The target is a DUF4817 domain-containing protein from Trichonephila clavipes.

Target sequence: MAEYTNADKADMILAYGATDCNGRAAQRLYAERHPIRRTPAHTMFARLHQQLCETGSFRRQHVIEIGRHVPN

Starting minibinder: MDELADVFNQVAESVLERVKSGTMTAEQARQAFEEFRKFFRSMIRAARSSSGSPEEVTEINIVYYELATFIEIIARIAR

In silico complex, binder last:
């Protein structure tokens, strides 16, 4: 399985959302946006989305932590 | 396992890093917010279609709302 950074995952998510959650369109858009990077298979975008839906364990604690990132 | 919260953190930190480094403008940060918003609404629709509990749908909406607020703050800083 490909190892991907926070930036890689974020860019996959953004591309998937921008293409109305269309894996093939997201793959193309991701490749156009990041031509140097290795482009994930089109199924990886939908798989990421599906995994989040299936394992959707929501902890408000983590969302609150995002708010703590406000700079001083 | 808090995968959704991890996704939020990843997107927020990626956008923040790009704004701070000058790689992303305030307008691009707003666009990233819109794209993530579309992703999140797809998750809400999937939860409703999969007979997701009302509590699960409510939690997704709360997380979506907090992310939207956070992204707007980042976009203002980038200005």
């Amino acid at each position: 399985m490909a190892e991907y950074t926070n930036a890689d995952k974020a860019d996959m998510i953004l591309a998937y959302g921008a293409t109305d959650c269309n894996g093939r369109a997201a793959q193309r858009l991701y490749a156009e946006r990041h031509p140097i990077r290795r482009t994930p298979a089109h199924t990886m975008f939908a798989r990421l989305h599906q995994q989040l839906c299936e394992t959707g364990s929501f902890r408000r604690q983590h969302v609150i932590e995002i708010g703590r990132h406000v700079p001083n | 396992m808090d995968e959704l919260a991890d996704v939020f953190n990843q997107v927020a930190e990626s956008v923040l890093e790009r704004v701070k480094s000058g790689t992303m403008t305030a307008e691009q940060a707003r666009q990233a917010f819109e794209e993530f918003r579309k992703f999140f609404r797809s998750m809400i629709r999937a939860a409703r279609s999969s007979s997701g509990s009302p509590e699960e749908v409510t939690e997704i909406n709360i997380v979506y709302y907090e992310l939207a607020t956070f992204i707007e703050i980042i976009a203002r800083i980038a200005r």

All structures and outcomes here are computed predictions, with no binding measured.

Problem: What does D2G/K38F/M43L do to the starting design?

Solution: Predicted affinity falls. Originally, binder Asp2 lies against target Arg59 and His62, while on helix 2, Lys38 meets target Gly17 and Met43 meets target His49, Leu52 and Cys53. The variant cannot be placed reliably, so the cause is unresolved.

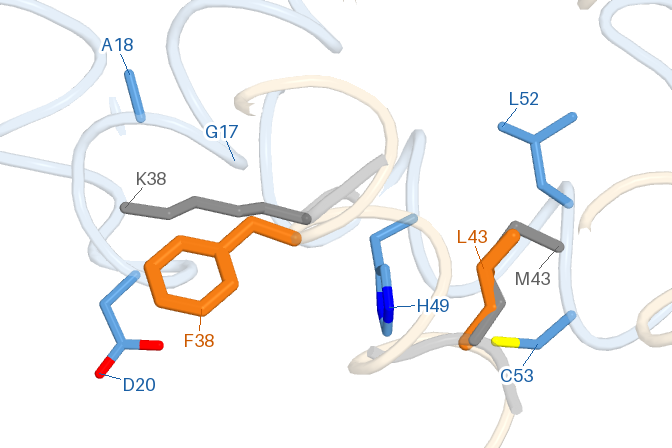
M43L and K38F near target Gly17, His49, Leu52 and Cys53, with old side chains gray, new ones orange and target residues blue. Each close-up shows one of several predicted models, with close polar atoms joined by dashes; the text counts only contacts that most of the models share.

Problem: How does the starting design respond to A5L/E35M/E59L?

Solution: It becomes a poorer predicted binder, with no dependable placement. Binder Ala5 only grazed the target, and Glu59 rested on target Phe58. Binder Glu35 formed a salt bridge with target Arg33, which uncharged methionine cannot supply, and that may contribute.

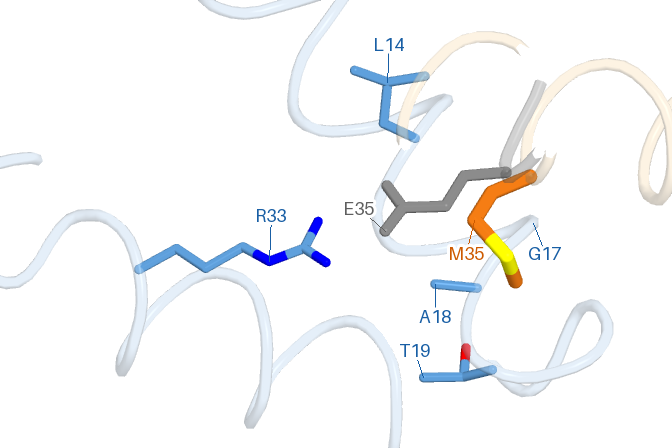
E35M overlaid on the earlier pose, near target Leu14, Ala18 and Arg33.

Problem: What follows from A5I/Q10R/F39T?

Solution: The variant is predicted to bind worse, and its position is uncertain. Binder Phe39 sat among target Ile13, Tyr16, His49 and Leu52, a largely hydrophobic patch that small, polar threonine probably fills poorly. Enlarging binder Ala5 or putting arginine beside target Asn6 could also matter.

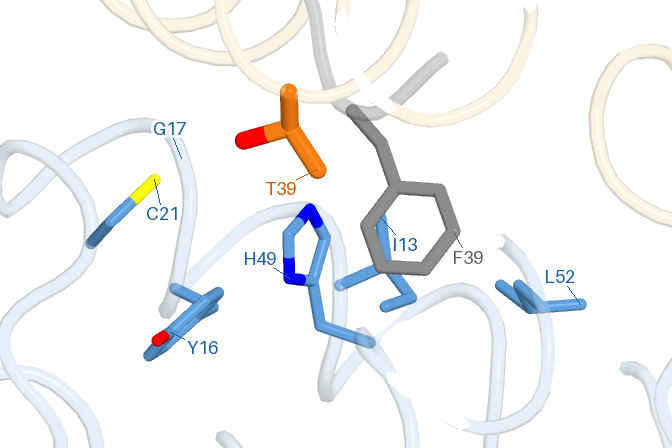
F39T among target Ile13, Tyr16, His49 and Leu52.

Problem: How does A5F/F8Y/R18Y, all on helix 1, fare?

Solution: Predicted affinity falls, and no trustworthy complex emerges. Binder Phe8 lay against target Val63 and Ile66, and binder Arg18 paired with target Asp11. Losing that charge pair is a plausible cause, though the step does not isolate it.

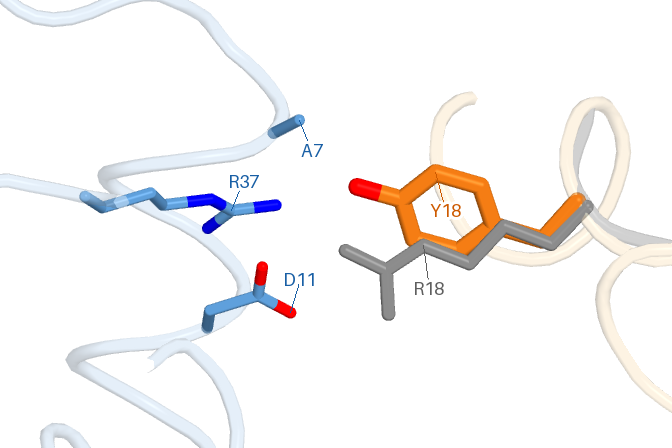
R18Y overlaid on the earlier pose, near target Asp11 and Arg37.

Problem: What is the effect of K38G/E56L/V63I?

Solution: Predicted affinity is about the same, so the starting design stays. Binder position 56 trades target Phe58 for Leu52 and Gly56, while the binder's Gly38 and Ile63 make little contact. Binder Ser42 switches its hydrogen bond from target His49 to Asp20, so gains and losses may cancel.

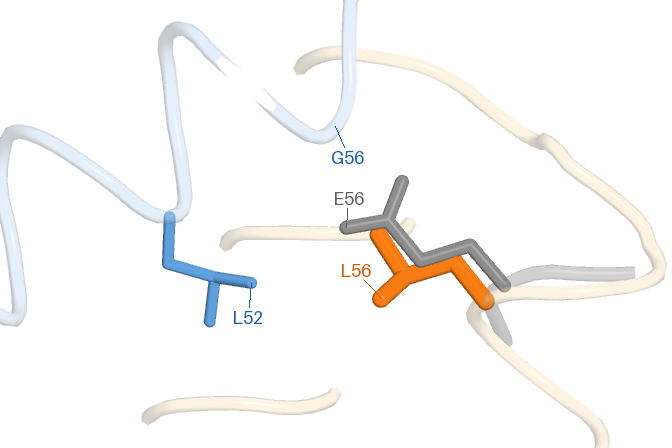
E56L near target Leu52 and Gly56, with the old binder overlaid on the new pose.

Problem: What happens with F8L/R18V/I60V?

Solution: The result is a poorer predicted binder that cannot be positioned with confidence. Each side chain shrinks, which may weaken hydrophobic contact with target Phe58, Val63 and Ile66, and valine cannot keep the salt bridge to target Asp11.

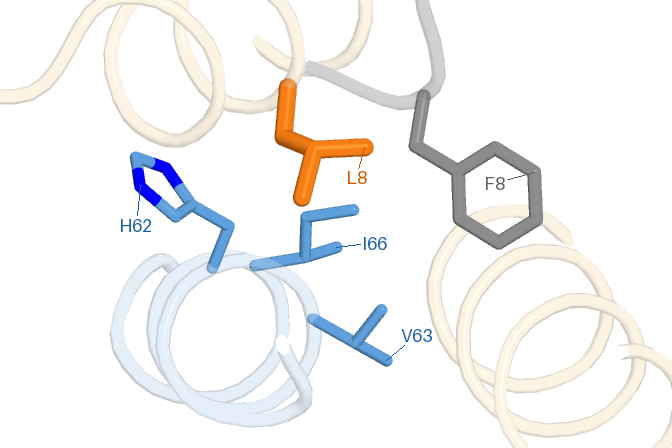
F8L overlaid on the earlier pose, near target His62, Val63 and Ile66.

Problem: What does E59D, on helix 3, do alone?

Solution: Predicted affinity hardly moves, and the mutation is not kept. The shorter acid still touches target Phe58. Binder Ile60 loses its contact with that ring, apparently at little cost.

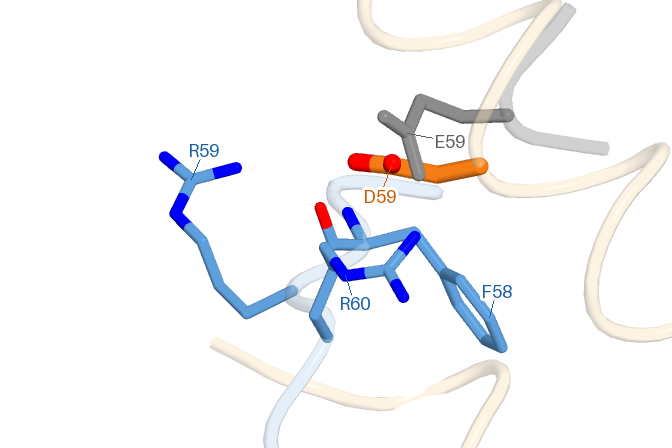
E59D beside target Phe58, Arg59 and Arg60.

Problem: How does Q10E/E56H compare with the starting design?

Solution: It is predicted to bind better and becomes the best design so far. Binder Gln10 reached only target Asn6, whereas glutamate also meets target Ala7 and Ala10, near a helix start, where negative charge is often favorable. Binder position 56 leaves target Phe58, and its histidine hydrogen-bonds to the backbone of target Cys53 and Gly56. Either mutation could account for the gain.

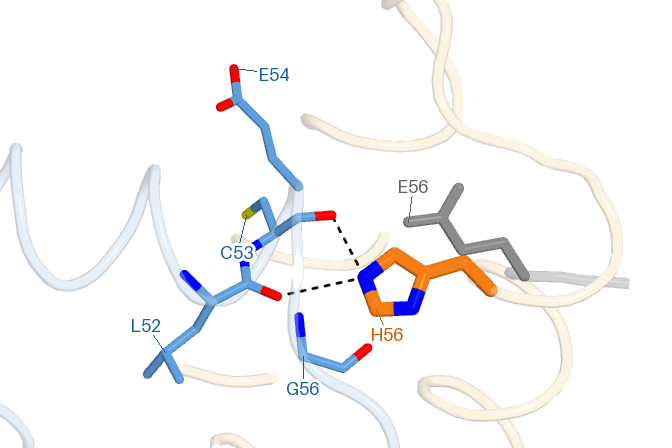
E56H near target Cys53 and Gly56, with the old binder overlaid on the new pose.

Problem: What does M43L alone do to this new design?

Solution: Predicted affinity holds steady, and methionine stays. Leucine keeps the same contacts with target His49, Leu52 and Cys53, so either hydrophobic side chain seems to fit. This points toward D2G or K38F as the trouble in the first step, although the surrounding sequence now differs.

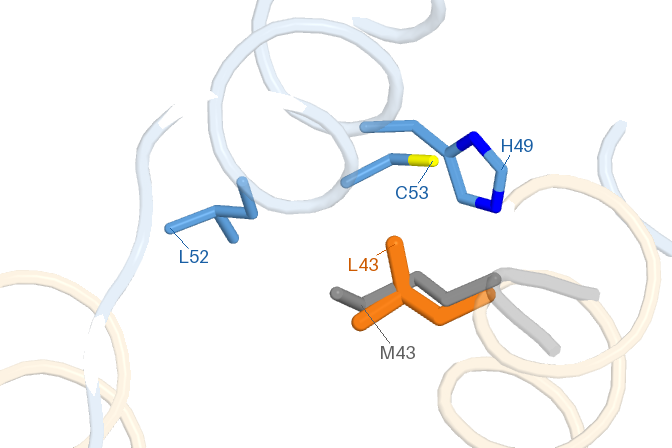
M43L against target His49, Leu52 and Cys53.

Problem: What comes of F8Y/A46Q/F70W?

Solution: The variant is predicted to bind about as well and is set aside. Binder Gln46 adds hydrogen bonds to target His49 and Gln50, and binder Trp70 reaches target Glu65. Both aromatic positions lose target Val63, however, and binder Asp2 loses a salt bridge to target Arg59, perhaps offsetting the additions.

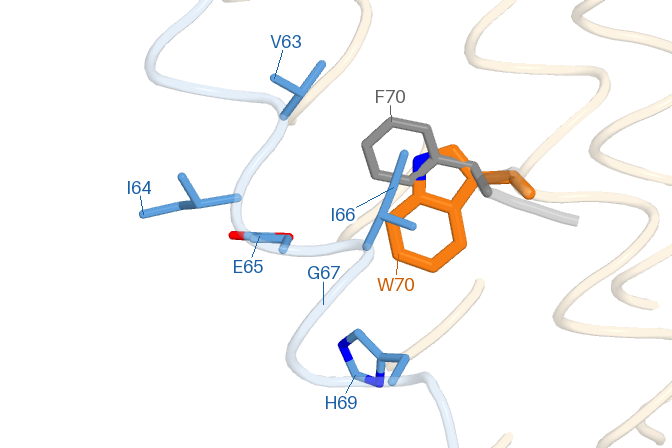
F70W near target Val63, Glu65 and Ile66.

Problem: How does K38R/G52Q/V63T fare?

Solution: Predicted affinity rises, and all three mutations carry forward. The binder shifts, and its loop residue Gln52 hydrogen-bonds to target Ser57, where glycine had no lasting contact. Binder Arg38 still rests on target Gly17, while binder position 63 lets go of target Phe58. The new bond may help, but it is not tested separately.

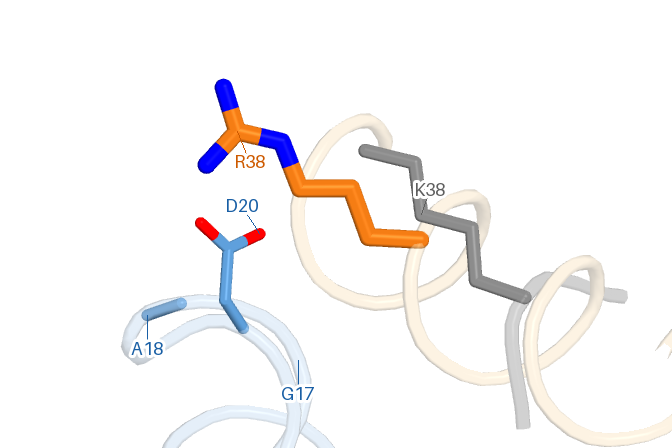
K38R near target Gly17, Ala18 and Asp20.

Problem: What does D6I/M43L do to the best design so far?

Solution: It gives a better predicted binder, and both mutations stay. Binder position 6 only brushes target Asn6 before and after. Binder Leu43 keeps methionine's neighbors and restores a backbone hydrogen bond to target His49. Since M43L alone was neutral earlier, the gain may reflect D6I or the shifted pose.

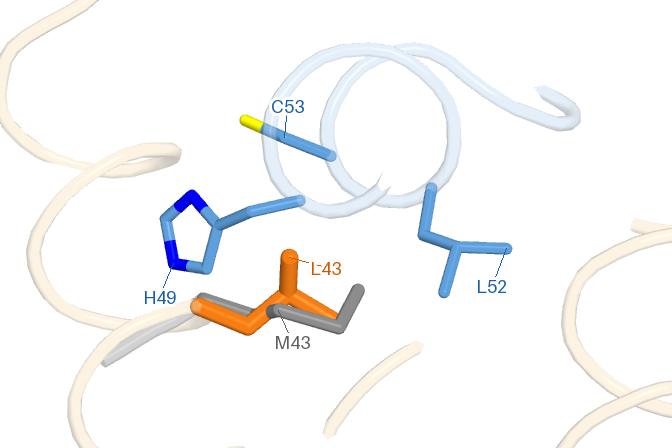
M43L beside target His49, Leu52 and Cys53.

Problem: What is the result of R18V/A32W?

Solution: Predicted affinity falls sharply, leaving no reliable placement. Valine again removes the charge that paired with target Asp11. Binder Ala32 just reached target Leu14, and bulky tryptophan may crowd that spot.

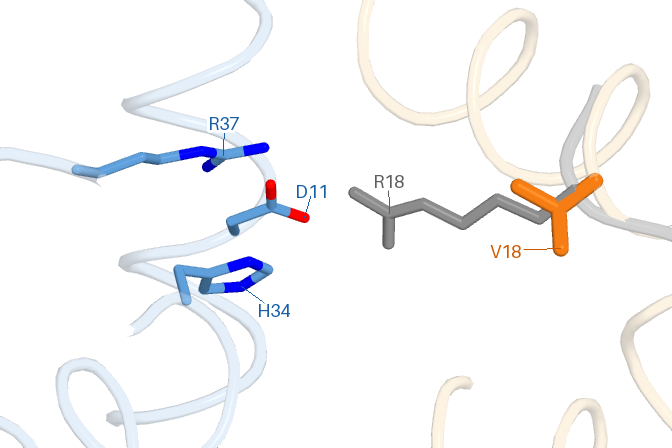
R18V overlaid on the earlier pose, near target Asp11, His34 and Arg37.

Problem: How does the design respond to E10V/Q52A/E55S?

Solution: It is predicted to bind far worse. Binder Val10 keeps glutamate's neighbors but lacks its charge, binder position 52 loses light contact with target Cys53 and Glu54, and binder position 55 stays unengaged. The pose shifts, and binder Glu3 leaves target Gln51 and Leu52. These changes only partly explain so large a drop.

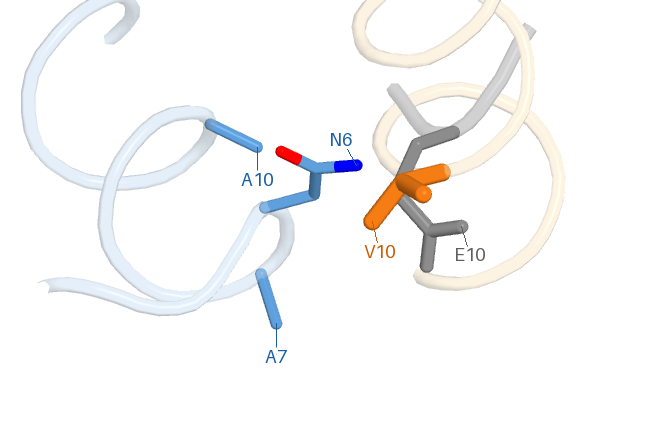
E10V near target Asn6, Ala7 and Ala10, with the old binder overlaid on the new pose.

Problem: What happens with V7L/K20Q/S50Q?

Solution: This better predicted binder becomes the best design so far. In a shifted pose, binder Leu7 keeps valine's contacts with target Lys9, Ile13 and Leu52 and adds Asn6. Binder Gln50 hydrogen-bonds to the target's own Gln50, where serine merely skimmed target Cys53. Longer reach may help at both sites, while binder position 20 remains out of steady contact.

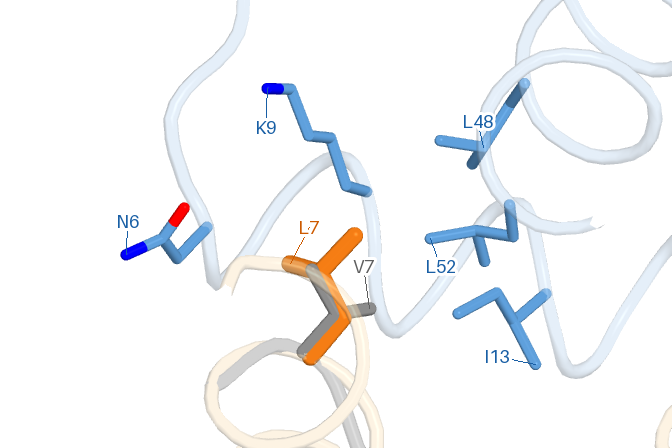
V7L among target Asn6, Lys9, Ile13 and Leu52.

Problem: What does F33R, on helix 2, do alone?

Solution: Predicted affinity rises, and the mutation is kept. Neither side chain touches the target consistently, so direct contacts do not explain it. Binder Ser42 gains contact with target Cys21, and binder Leu43 regains the backbone hydrogen bond to target His49 lost in the previous step, suggesting an indirect effect on how the helix sits.

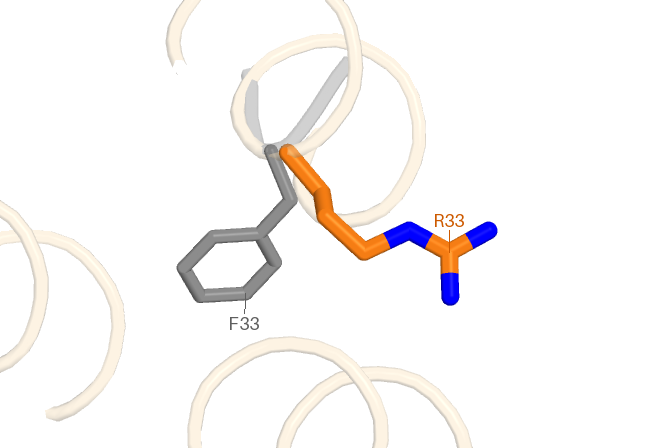
F33R with the old binder overlaid on the new pose and no target residue near enough to draw.

The best design overall carries D6I/V7L/Q10E/K20Q/F33R/K38R/M43L/S50Q/G52Q/E56H/V63T. It is predicted to bind far better than the start, with a confidently modelled interface.

Final sequence: MDELAILFNEVAESVLERVQSGTMTAEQARQAREEFRRFFRSLIRAARSQSQSPEHVTEINITYYELATFIEIIARIAR

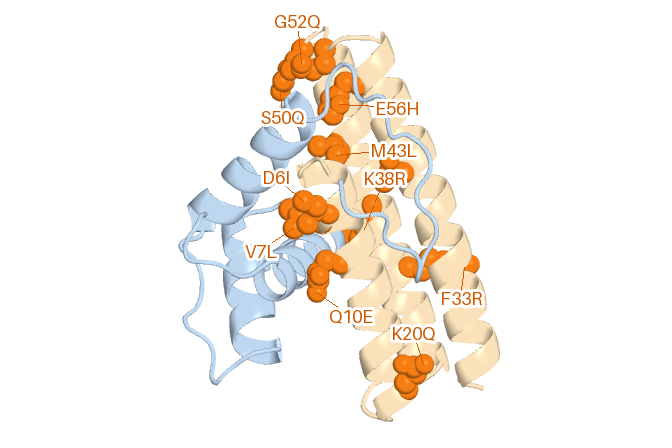
The final complex, with the target pale blue, the binder pale orange and side chains that differ from the start as orange spheres.

The predictions favor a hydrophobic center, with binder Leu7, Val11, Phe39 and Leu43 covering the target surface around Ile13, Leu14, His49 and Leu52. An aromatic ring appears to suit binder position 39, while position 43 accepts leucine or methionine.

Around that center they favor complementary charges: binder Glu3, Arg18, Glu35 and Arg38 pair with target Lys9, Asp11, Arg33 and Asp20, respectively. Polar side chains with enough reach complete the edge, with binder Glu10 beside target Asn6 and Ala7, and binder Gln50, Gln52 and His56 along the target stretch from Gln50 to Thr55. Arginine is also preferred to phenylalanine at binder position 33, outside the contact surface.

The predictions argue against removing the charge of binder Glu10, Arg18 or Glu35, shrinking Phe39, or adding bulk at Ala5 or Ala32. Each of these changes came with other mutations, so the cautions are inferences. Among them, keeping binder Arg18 opposite target Asp11 has repeated support, since every variant that replaces it is predicted to bind worse.